Scientist: The target is an alpha-D-phosphohexomutase C-terminal domain-containing protein from Gammaproteobacteria: MIPGSIADLLANFPTSVATPEIHVAVKDSEKFSLIETLLETADFEDATLTTIDGLRVDFADGWGLVRASNTEPALTLRFEADSDESLENIKSAFRELLQEVKSDLNFE

The starting nanobody, numbered sequentially, is: QVQLVESGGGLVQAGGSLRLSCAASGSIFGVRKEGWYRQAPGKQRELVATIFASGRLKYADSVKGRFTISRDNAKNTVYLQMNSLKPEDTAVYYCRHVIEEDNTLTYYWGQGTQVTVSS

Folding the sequences together gives this model.
């Protein structure tokens, strides 16, 4: 007999929440230097920080990414987490980092 | 793999000076920043000073004007010159390096050196 009800199978699908791609306007002449300063400034000891394309930070409950846009005078950000609360915590961590680097950087 | 060894701690009278050293062994290519932290008994560990790969410096407000962080690249050593020491500077001082390895940032800590400032 094959175990498992449909309800059991659906209960095992992961749930997550994510943002669309977020754009933060910056001067095109500054976008790559801002990324370098973000990489230098970032401090998330309890996470895994990956630097191959901007800064990606993997927390236990989600992740955030900031990189320079190849096509616009902007930084782009993307977030995903296990819950709305985790998503907002990760967004807030990146917002604080951006504002430490340049105080007028913000996003919703 | 990187190992960090602090030295230069000890007992000193208030108003005195100490110089801490943090010697790194192993490969330090890819260092993004190096810094000093301190932890007094019963308190959370706090940032004291950071020197970034760019040469930019950052200090805690409580030590500005009294402490100076510097680097000797030839010796792979970071220093913390501590002047005008106060009893509230008493703590274990830790060296930390943040190094980029294989597109990942890794945090390395020393074992700490005790600084005790007597009144």
């Amino acid at each position: 007999m094959i175990p498992g009800s449909i309800a059991d199978l659906l209960a095992n699908f992961p749930t997550s929440v994510a943002t669309p791609e977020i754009h933060v306007a910056v001067k095109d002449s500054e976008k790559f230097s801002l990324i370098e300063t973000l990489l230098e400034t970032a401090d998330f000891e309890d996470a895994t920080l990956t630097t191959i394309d901007g800064l990606r930070v993997d927390f236990a409950d989600g992740w955030g990414l900031v990189r320079a846009s190849n096509t616009e005078p902007a930084l782009t950000l993307r977030f995903e987490a296990d819950s709305d609360e985790s998503l907002e915590n990760i967004k807030s961590a990146f917002r604080e980092l951006l504002q430490e680097v340049k105080s007028d950087l913000n996003f919703e | 793999q990187v190992q960090l060894v602090e030295s230069g701690g000890g007992l000193v009278q208030a108003g005195g000076s100490l110089r801490l050293s943090c010697a790194a062994s192993g490969s330090i290519f890819g260092v993004r920043k190096e810094g000093w932290y301190r932890q007094a008994p019963g308190k959370q560990r706090e940032l004291v000073a950071t020197i970034f790969a760019s040469g930019r410096l950052k200090y805690a407000d409580s030590v500005k004007g009294r402490f100076t962080i510097s680097r000797d690249n030839a010796k792979n050593t970071v220093y913390l010159q501590m002047n005008s020491l106060k009893p509230e500077d008493t703590a274990v001082y830790y060296c930390r390096h943040v190094i980029e390895e294989d597109n990942t940032l890794t945090y390395y800590w020393g074992q700490g050196t005790q600084v005790t400032v007597s009144s």

Colleague: Every structure and effect on binding here is computed, not measured.

Scientist: Tell me what the first candidate does to affinity: K to L at position 33 in CDR1, F to Y at 52 and R to V at 56 in CDR2, and Y to R at 107 in CDR3.

Colleague: The binder's K33 and R56 form salt bridges with target D43 and E40, F52 rests against E40, and Y107 contacts F44 and E45. Predicted affinity plummets, and no reliable pose emerges. Removing several anchors together may explain it. The start remains our reference.

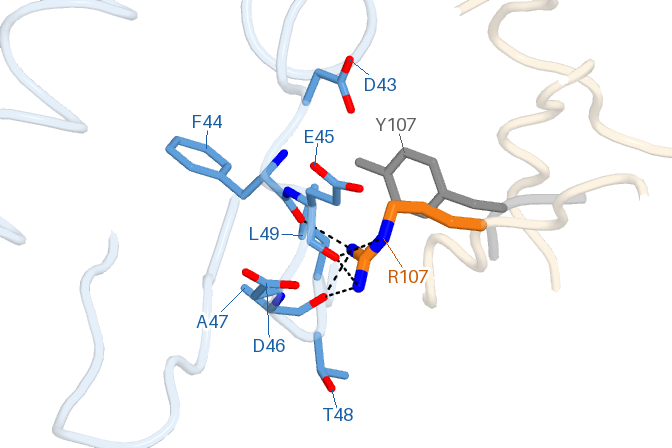
Y to R at 107 beside target residues D43 to L49, with old side chains gray, new ones orange and the target blue. In every panel, a dashed line is a polar contact in that particular model; some don't hold up in repeat predictions, and the text doesn't count them.

Scientist: Do F to L at 52, E to D at 100 in CDR3 and Y to W at 107 weaken or strengthen the grip?

Colleague: Binder E100 hydrogen-bonds and packs with target T51, while Y107 hydrogen-bonds to target F44's backbone. The modelled grip weakens greatly. The shorter D100 loses the packing, and W107 touches more residues but trades that backbone bond for one to D43, which may matter more than bulk.

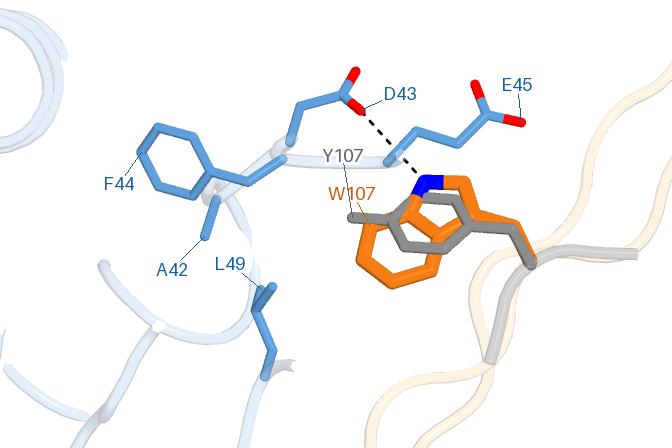
Y to W at 107 near target D43, F44, E45 and L49.

Scientist: How do A to Q at 53, S to R at 54, N to G at 103 and Y to V at 107 look?

Colleague: In CDR2, A53 grazes target E40 and S54 bonds to it twice; in CDR3, N103 binds target T51 and I52. Poor: predicted binding deteriorates. G103 keeps its backbone bonds but leaves I52, R54 keeps only its backbone bond, V107 makes no lasting contact, and framework W109 releases target E45. Any of these could contribute.

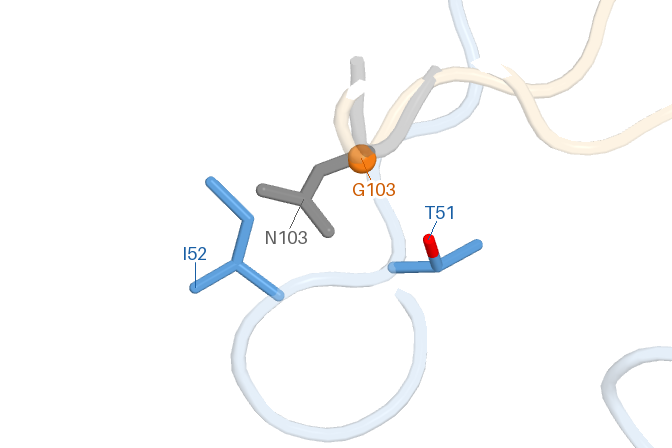
N to G at 103 beside target T51 and I52.

Scientist: Do R to L at 32 in CDR1, F to Y at 52 and A to S at 53 damage the interface?

Colleague: R32 pairs with target E36 and lies against L39; the other two touch E40. No, predicted binding benefits, making this the reference. L32 and Y52 pack against E40, and S53 adds two hydrogen bonds to it. Enclosing that glutamate may outweigh the lost salt bridge.

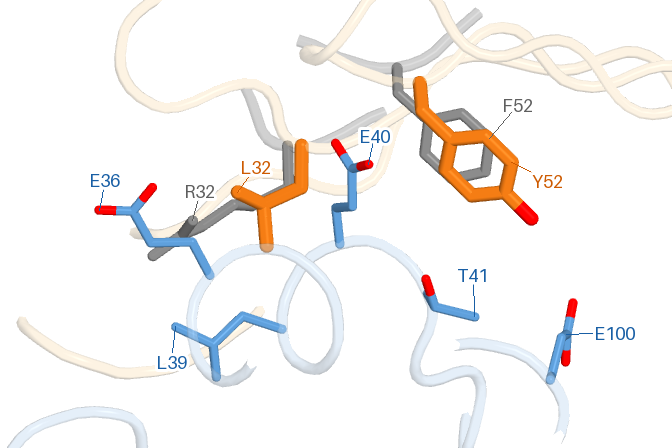
R to L at 32 and F to Y at 52 near target E36, L39 and E40.

Scientist: What happens to affinity with Y to N at 52, S to R at 54 and R to D at 56?

Colleague: All three contact target E40, and R56 also bonds to T41. Predicted affinity falls. N52 hydrogen-bonds to E40 and R54 gains a salt bridge there, but D56 disengages. Losing the ring and placing an acid near this acidic helix probably cost more than those bonds return.

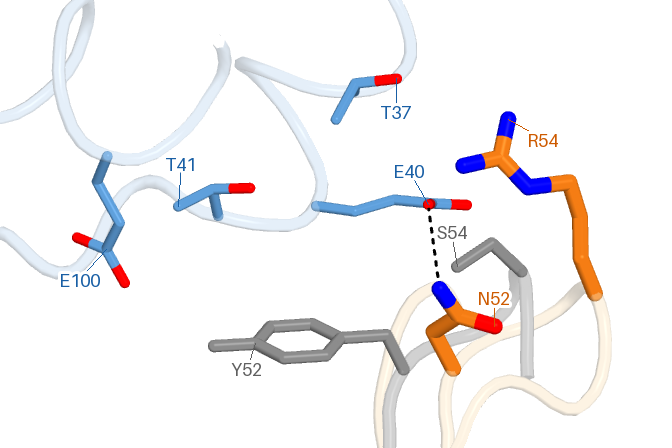
S to R at 54 and Y to N at 52 near target E40 and T41.

Scientist: Is the grip weaker or stronger with L to G at 32 and, in CDR3, R to K at 96, T to W at 104 and Y to F at 107?

Colleague: L32 covers target E40, R96 bridges D43 and E45, T104 brushes L49 and T51, and Y107 bonds to F44. Much weaker, by prediction, with no dependable pose. Phenylalanine lacks tyrosine's hydroxyl and glycine offers little packing, but neither is isolated.

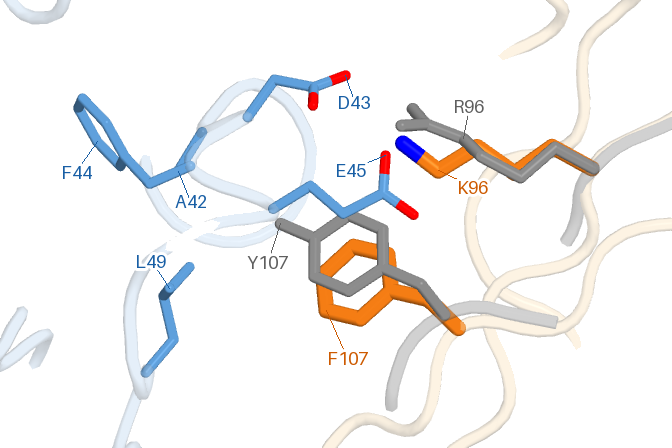
Y to F at 107 and R to K at 96, laid onto the earlier pose near target D43, F44 and E45.

Scientist: How do E to N at 100 and L to I at 105, both in CDR3, look?

Colleague: Both touch target T51, and L105 also packs and pairs backbones with target L49. Promising: computed binding improves, and both enter the reference. Those contacts persist, and binder L32 now reaches target L39. Shedding a negative charge may suit this acidic target, and isoleucine favors strand-like backbones.

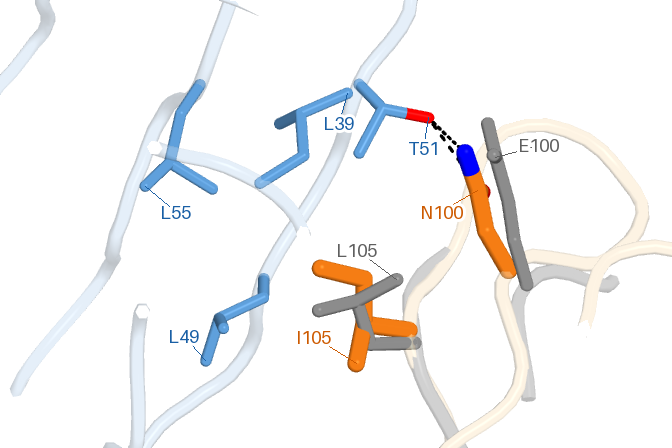
L to I at 105 and E to N at 100 near target L49 and T51.

Scientist: Does the interface suffer from K to N at 33, S to A at 53, T to I at 104 and T to R at 106?

Colleague: K33 bonds to the target backbone from E40 to A42 and pairs with D43. S53 bonds to E40, T104 skims the target strand, and T106 has no stable contact. No, binding is predicted to benefit, so all four carry forward. N33 and A53 each keep just one bond to E40, I104 and R106 add none, and binder Y52 gains target T41. The contacts don't readily explain the gain.

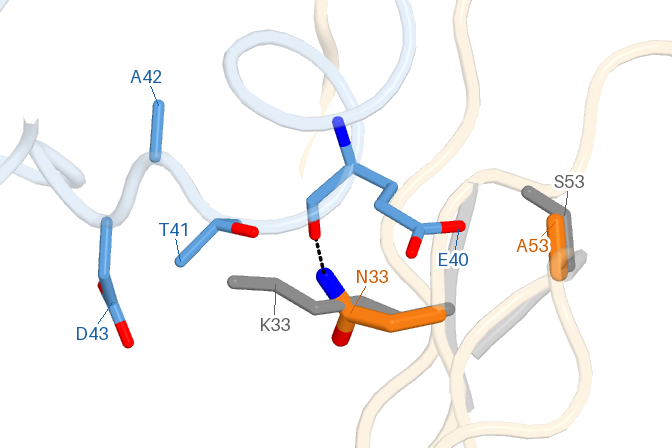
K to N at 33 and S to A at 53 beside target E40 to D43.

Scientist: Tell me what N to L at 103 and Y to H at 107 do to affinity.

Colleague: N103 holds target T51 and I52; Y107 holds F44 and E45. They lower predicted affinity sharply. L103 preserves its contacts, but H107 merely grazes D43, and binder R96 and W109 lose bonds to E45. That points toward 107, where histidine may be too short.

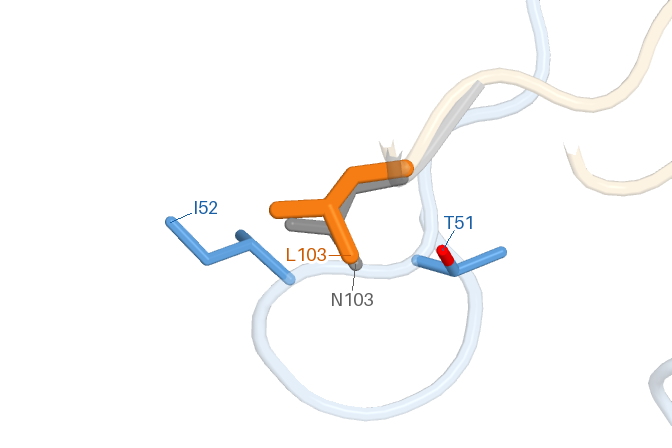
N to L at 103 beside target T51 and I52.

Scientist: Do L to W at 32, Y to F at 52 and Y to I at 107 loosen or tighten the grip?

Colleague: L32 lies against target L39 and E40, Y52 against E40 and T41, and Y107 against F44 and E45. The modelled grip loosens greatly and the pose changes. W32 meets target F44 and A93, F52 meets E96 and E100, and I107 meets N89. Crowding at 32 or losing the tyrosine anchor could be responsible.

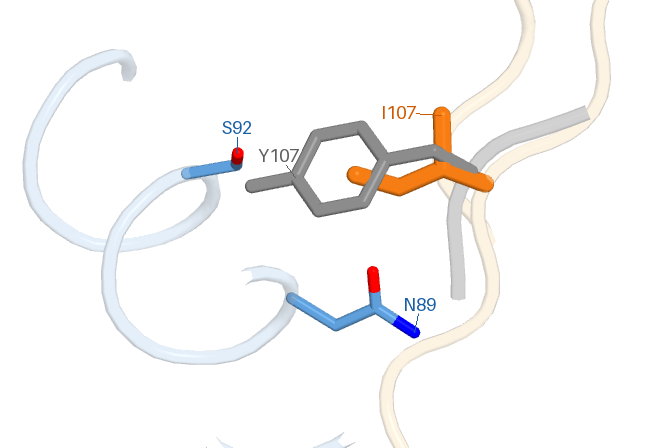
Y to I at 107 near target N89 and S92, with the old binder laid onto the new pose.

Scientist: How do R to Y at 56, N to F at 103 and Y to A at 107 look?

Colleague: R56 binds target E40 and T41, N103 the T51 backbone, and Y107 the F44 backbone. Very poor: predicted binding deteriorates steeply. F103 keeps its bonds and adds packing, but Y56 and A107 both disengage, probably the greater loss.

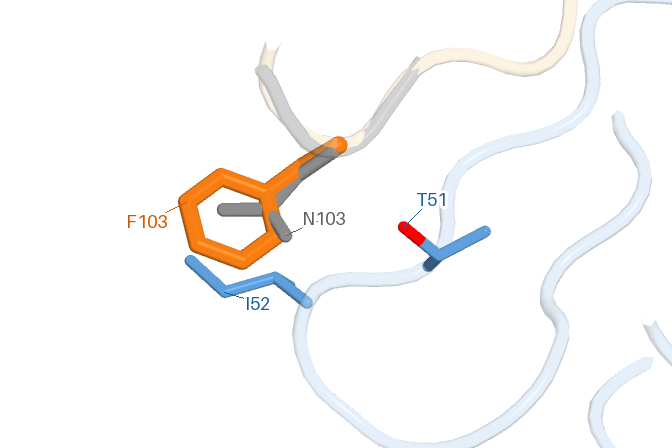
N to F at 103 beside target T51 and I52.

Scientist: Is the interface damaged by L to F at 32, Y to L at 52, N to D at 103 and I to M at 104?

Colleague: The first two flank target E40; the others lie by T51. Yes, predicted binding suffers badly, and the pose is uncertain. Reshaped packing around E40 or the added negative charge might explain it.

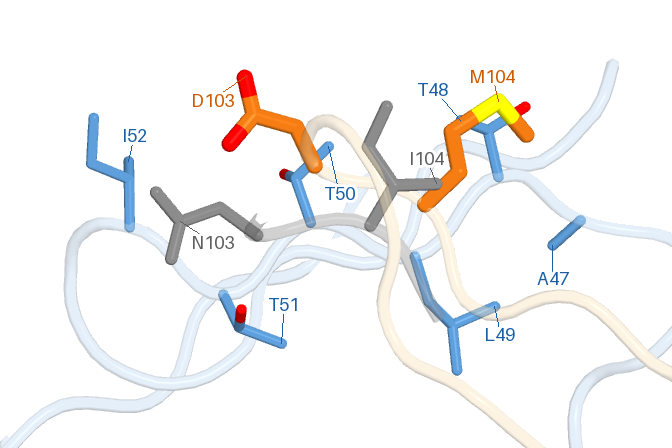
N to D at 103 and I to M at 104, laid onto the earlier pose along target A47 to I52.

Scientist: What do L to Y at 32, L to I at 57 in CDR2, N to Q at 103 and I to L at 105 do to affinity?

Colleague: L32 touches target L39 and E40, L57 nothing consistently, and N103 and I105 pair with T51 and L49. Predicted affinity drops steeply. Yet the replacements keep those contacts, and only binder N100's packing on T51 disappears, so the cause is unclear.

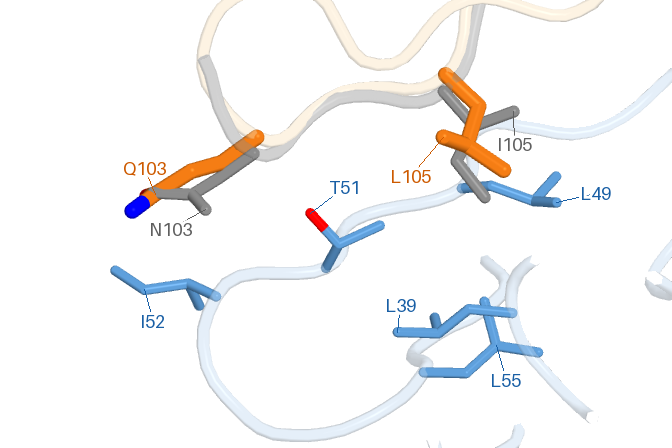
N to Q at 103 and I to L at 105 near target L49, T51 and I52.

Scientist: Do Y to F at 52, N to Q at 103 and I to T at 104 weaken or strengthen the grip?

Colleague: Y52 covers target E40 and T41, N103 binds T51 and I52, and I104 skims the strand. Neither: the predicted grip is essentially unchanged, and the reference stays. All those contacts survive, suggesting that 52's hydroxyl is dispensable and Q103 wasn't the previous candidate's main problem.

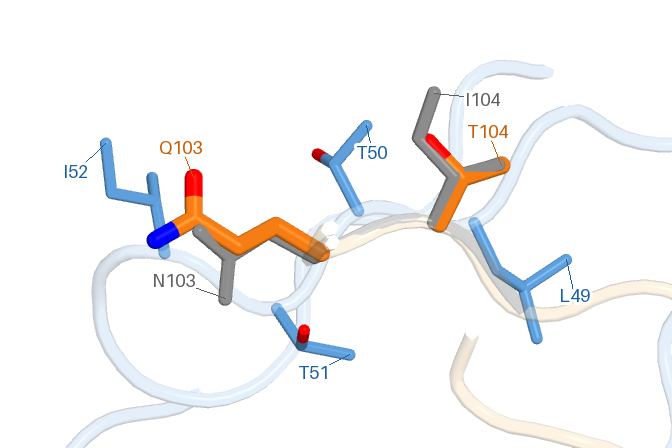
N to Q at 103 and I to T at 104 along target L49 to I52.

Scientist: How do R to H at 56, N to H at 100, N to D at 103 and Y to L at 107 look?

Colleague: R56 pairs with target E40, both asparagines bond to T51, and Y107 bonds to F44. Very poor: computed binding collapses, with no trustworthy pose. Histidine and leucine probably cannot replace the arginine and tyrosine anchors.

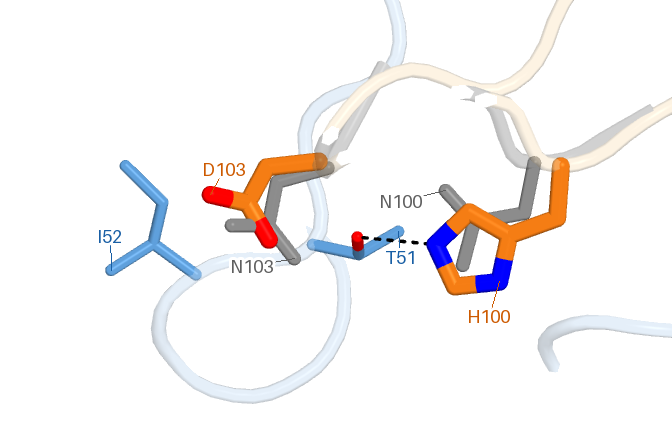
N to D at 103 and N to H at 100, laid onto the earlier pose near target T51 and I52.

Scientist: Do I to L at 99, E to Q at 101 and N to Y at 103, all in CDR3, harm the interface?

Colleague: Of these, only N103 steadily contacts the target, at T51 and I52. No, predicted binding holds, and the reference stays. Y103 keeps the backbone bonds and adds packing on T51, while the others remain uninvolved. Backbone bonding probably explains this position's tolerance.

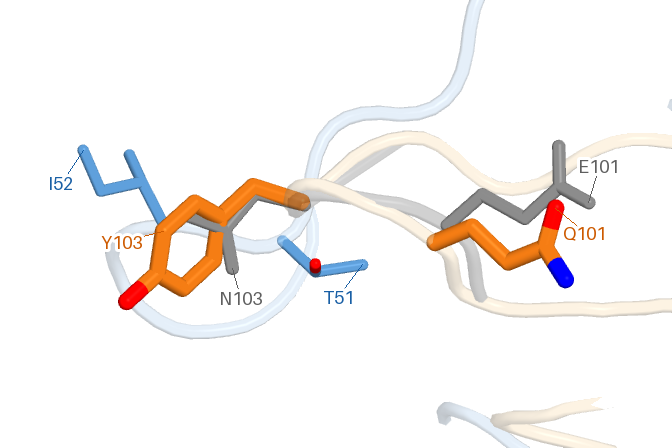
N to Y at 103 and E to Q at 101 near target T51 and I52.

Scientist: Which design is best overall?

Colleague: The eighth candidate, with a confidently modelled interface and far better predicted binding than the start: QVQLVESGGGLVQAGGSLRLSCAASGSIFGVLNEGWYRQAPGKQRELVATIYASGRLKYADSVKGRFTISRDNAKNTVYLQMNSLKPEDTAVYYCRHVINEDNIIRYYWGQGTQVTVSS

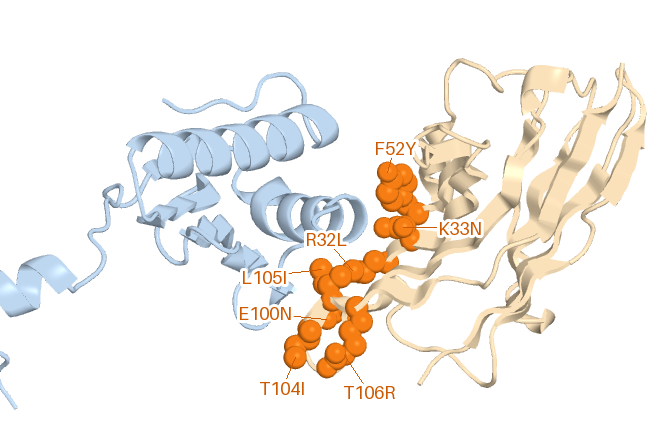
The final complex, target pale blue and binder pale orange, with side chains differing from the start as orange spheres.

Scientist: What does this target want from a binder?

Colleague: Around target E40, the predictions favor leucine at binder position 32, an aromatic ring at 52, small residues at 53 and 54, and arginine at 56, with K58 pairing with target E100. At the target's D43 to E45 loop, they favor keeping R96, Y107 and W109. Along target L49 to I52, they favor backbone pairing through 103 and 105, with isoleucine at 105 and neutral asparagine at 100; 103 also accepts glutamine or tyrosine.

They argue against replacing Y107 or R56, putting aromatics or glycine at 32, and adding aspartate at the interface. Every such candidate fares worse, though always with other mutations present, so individual blame remains an inference.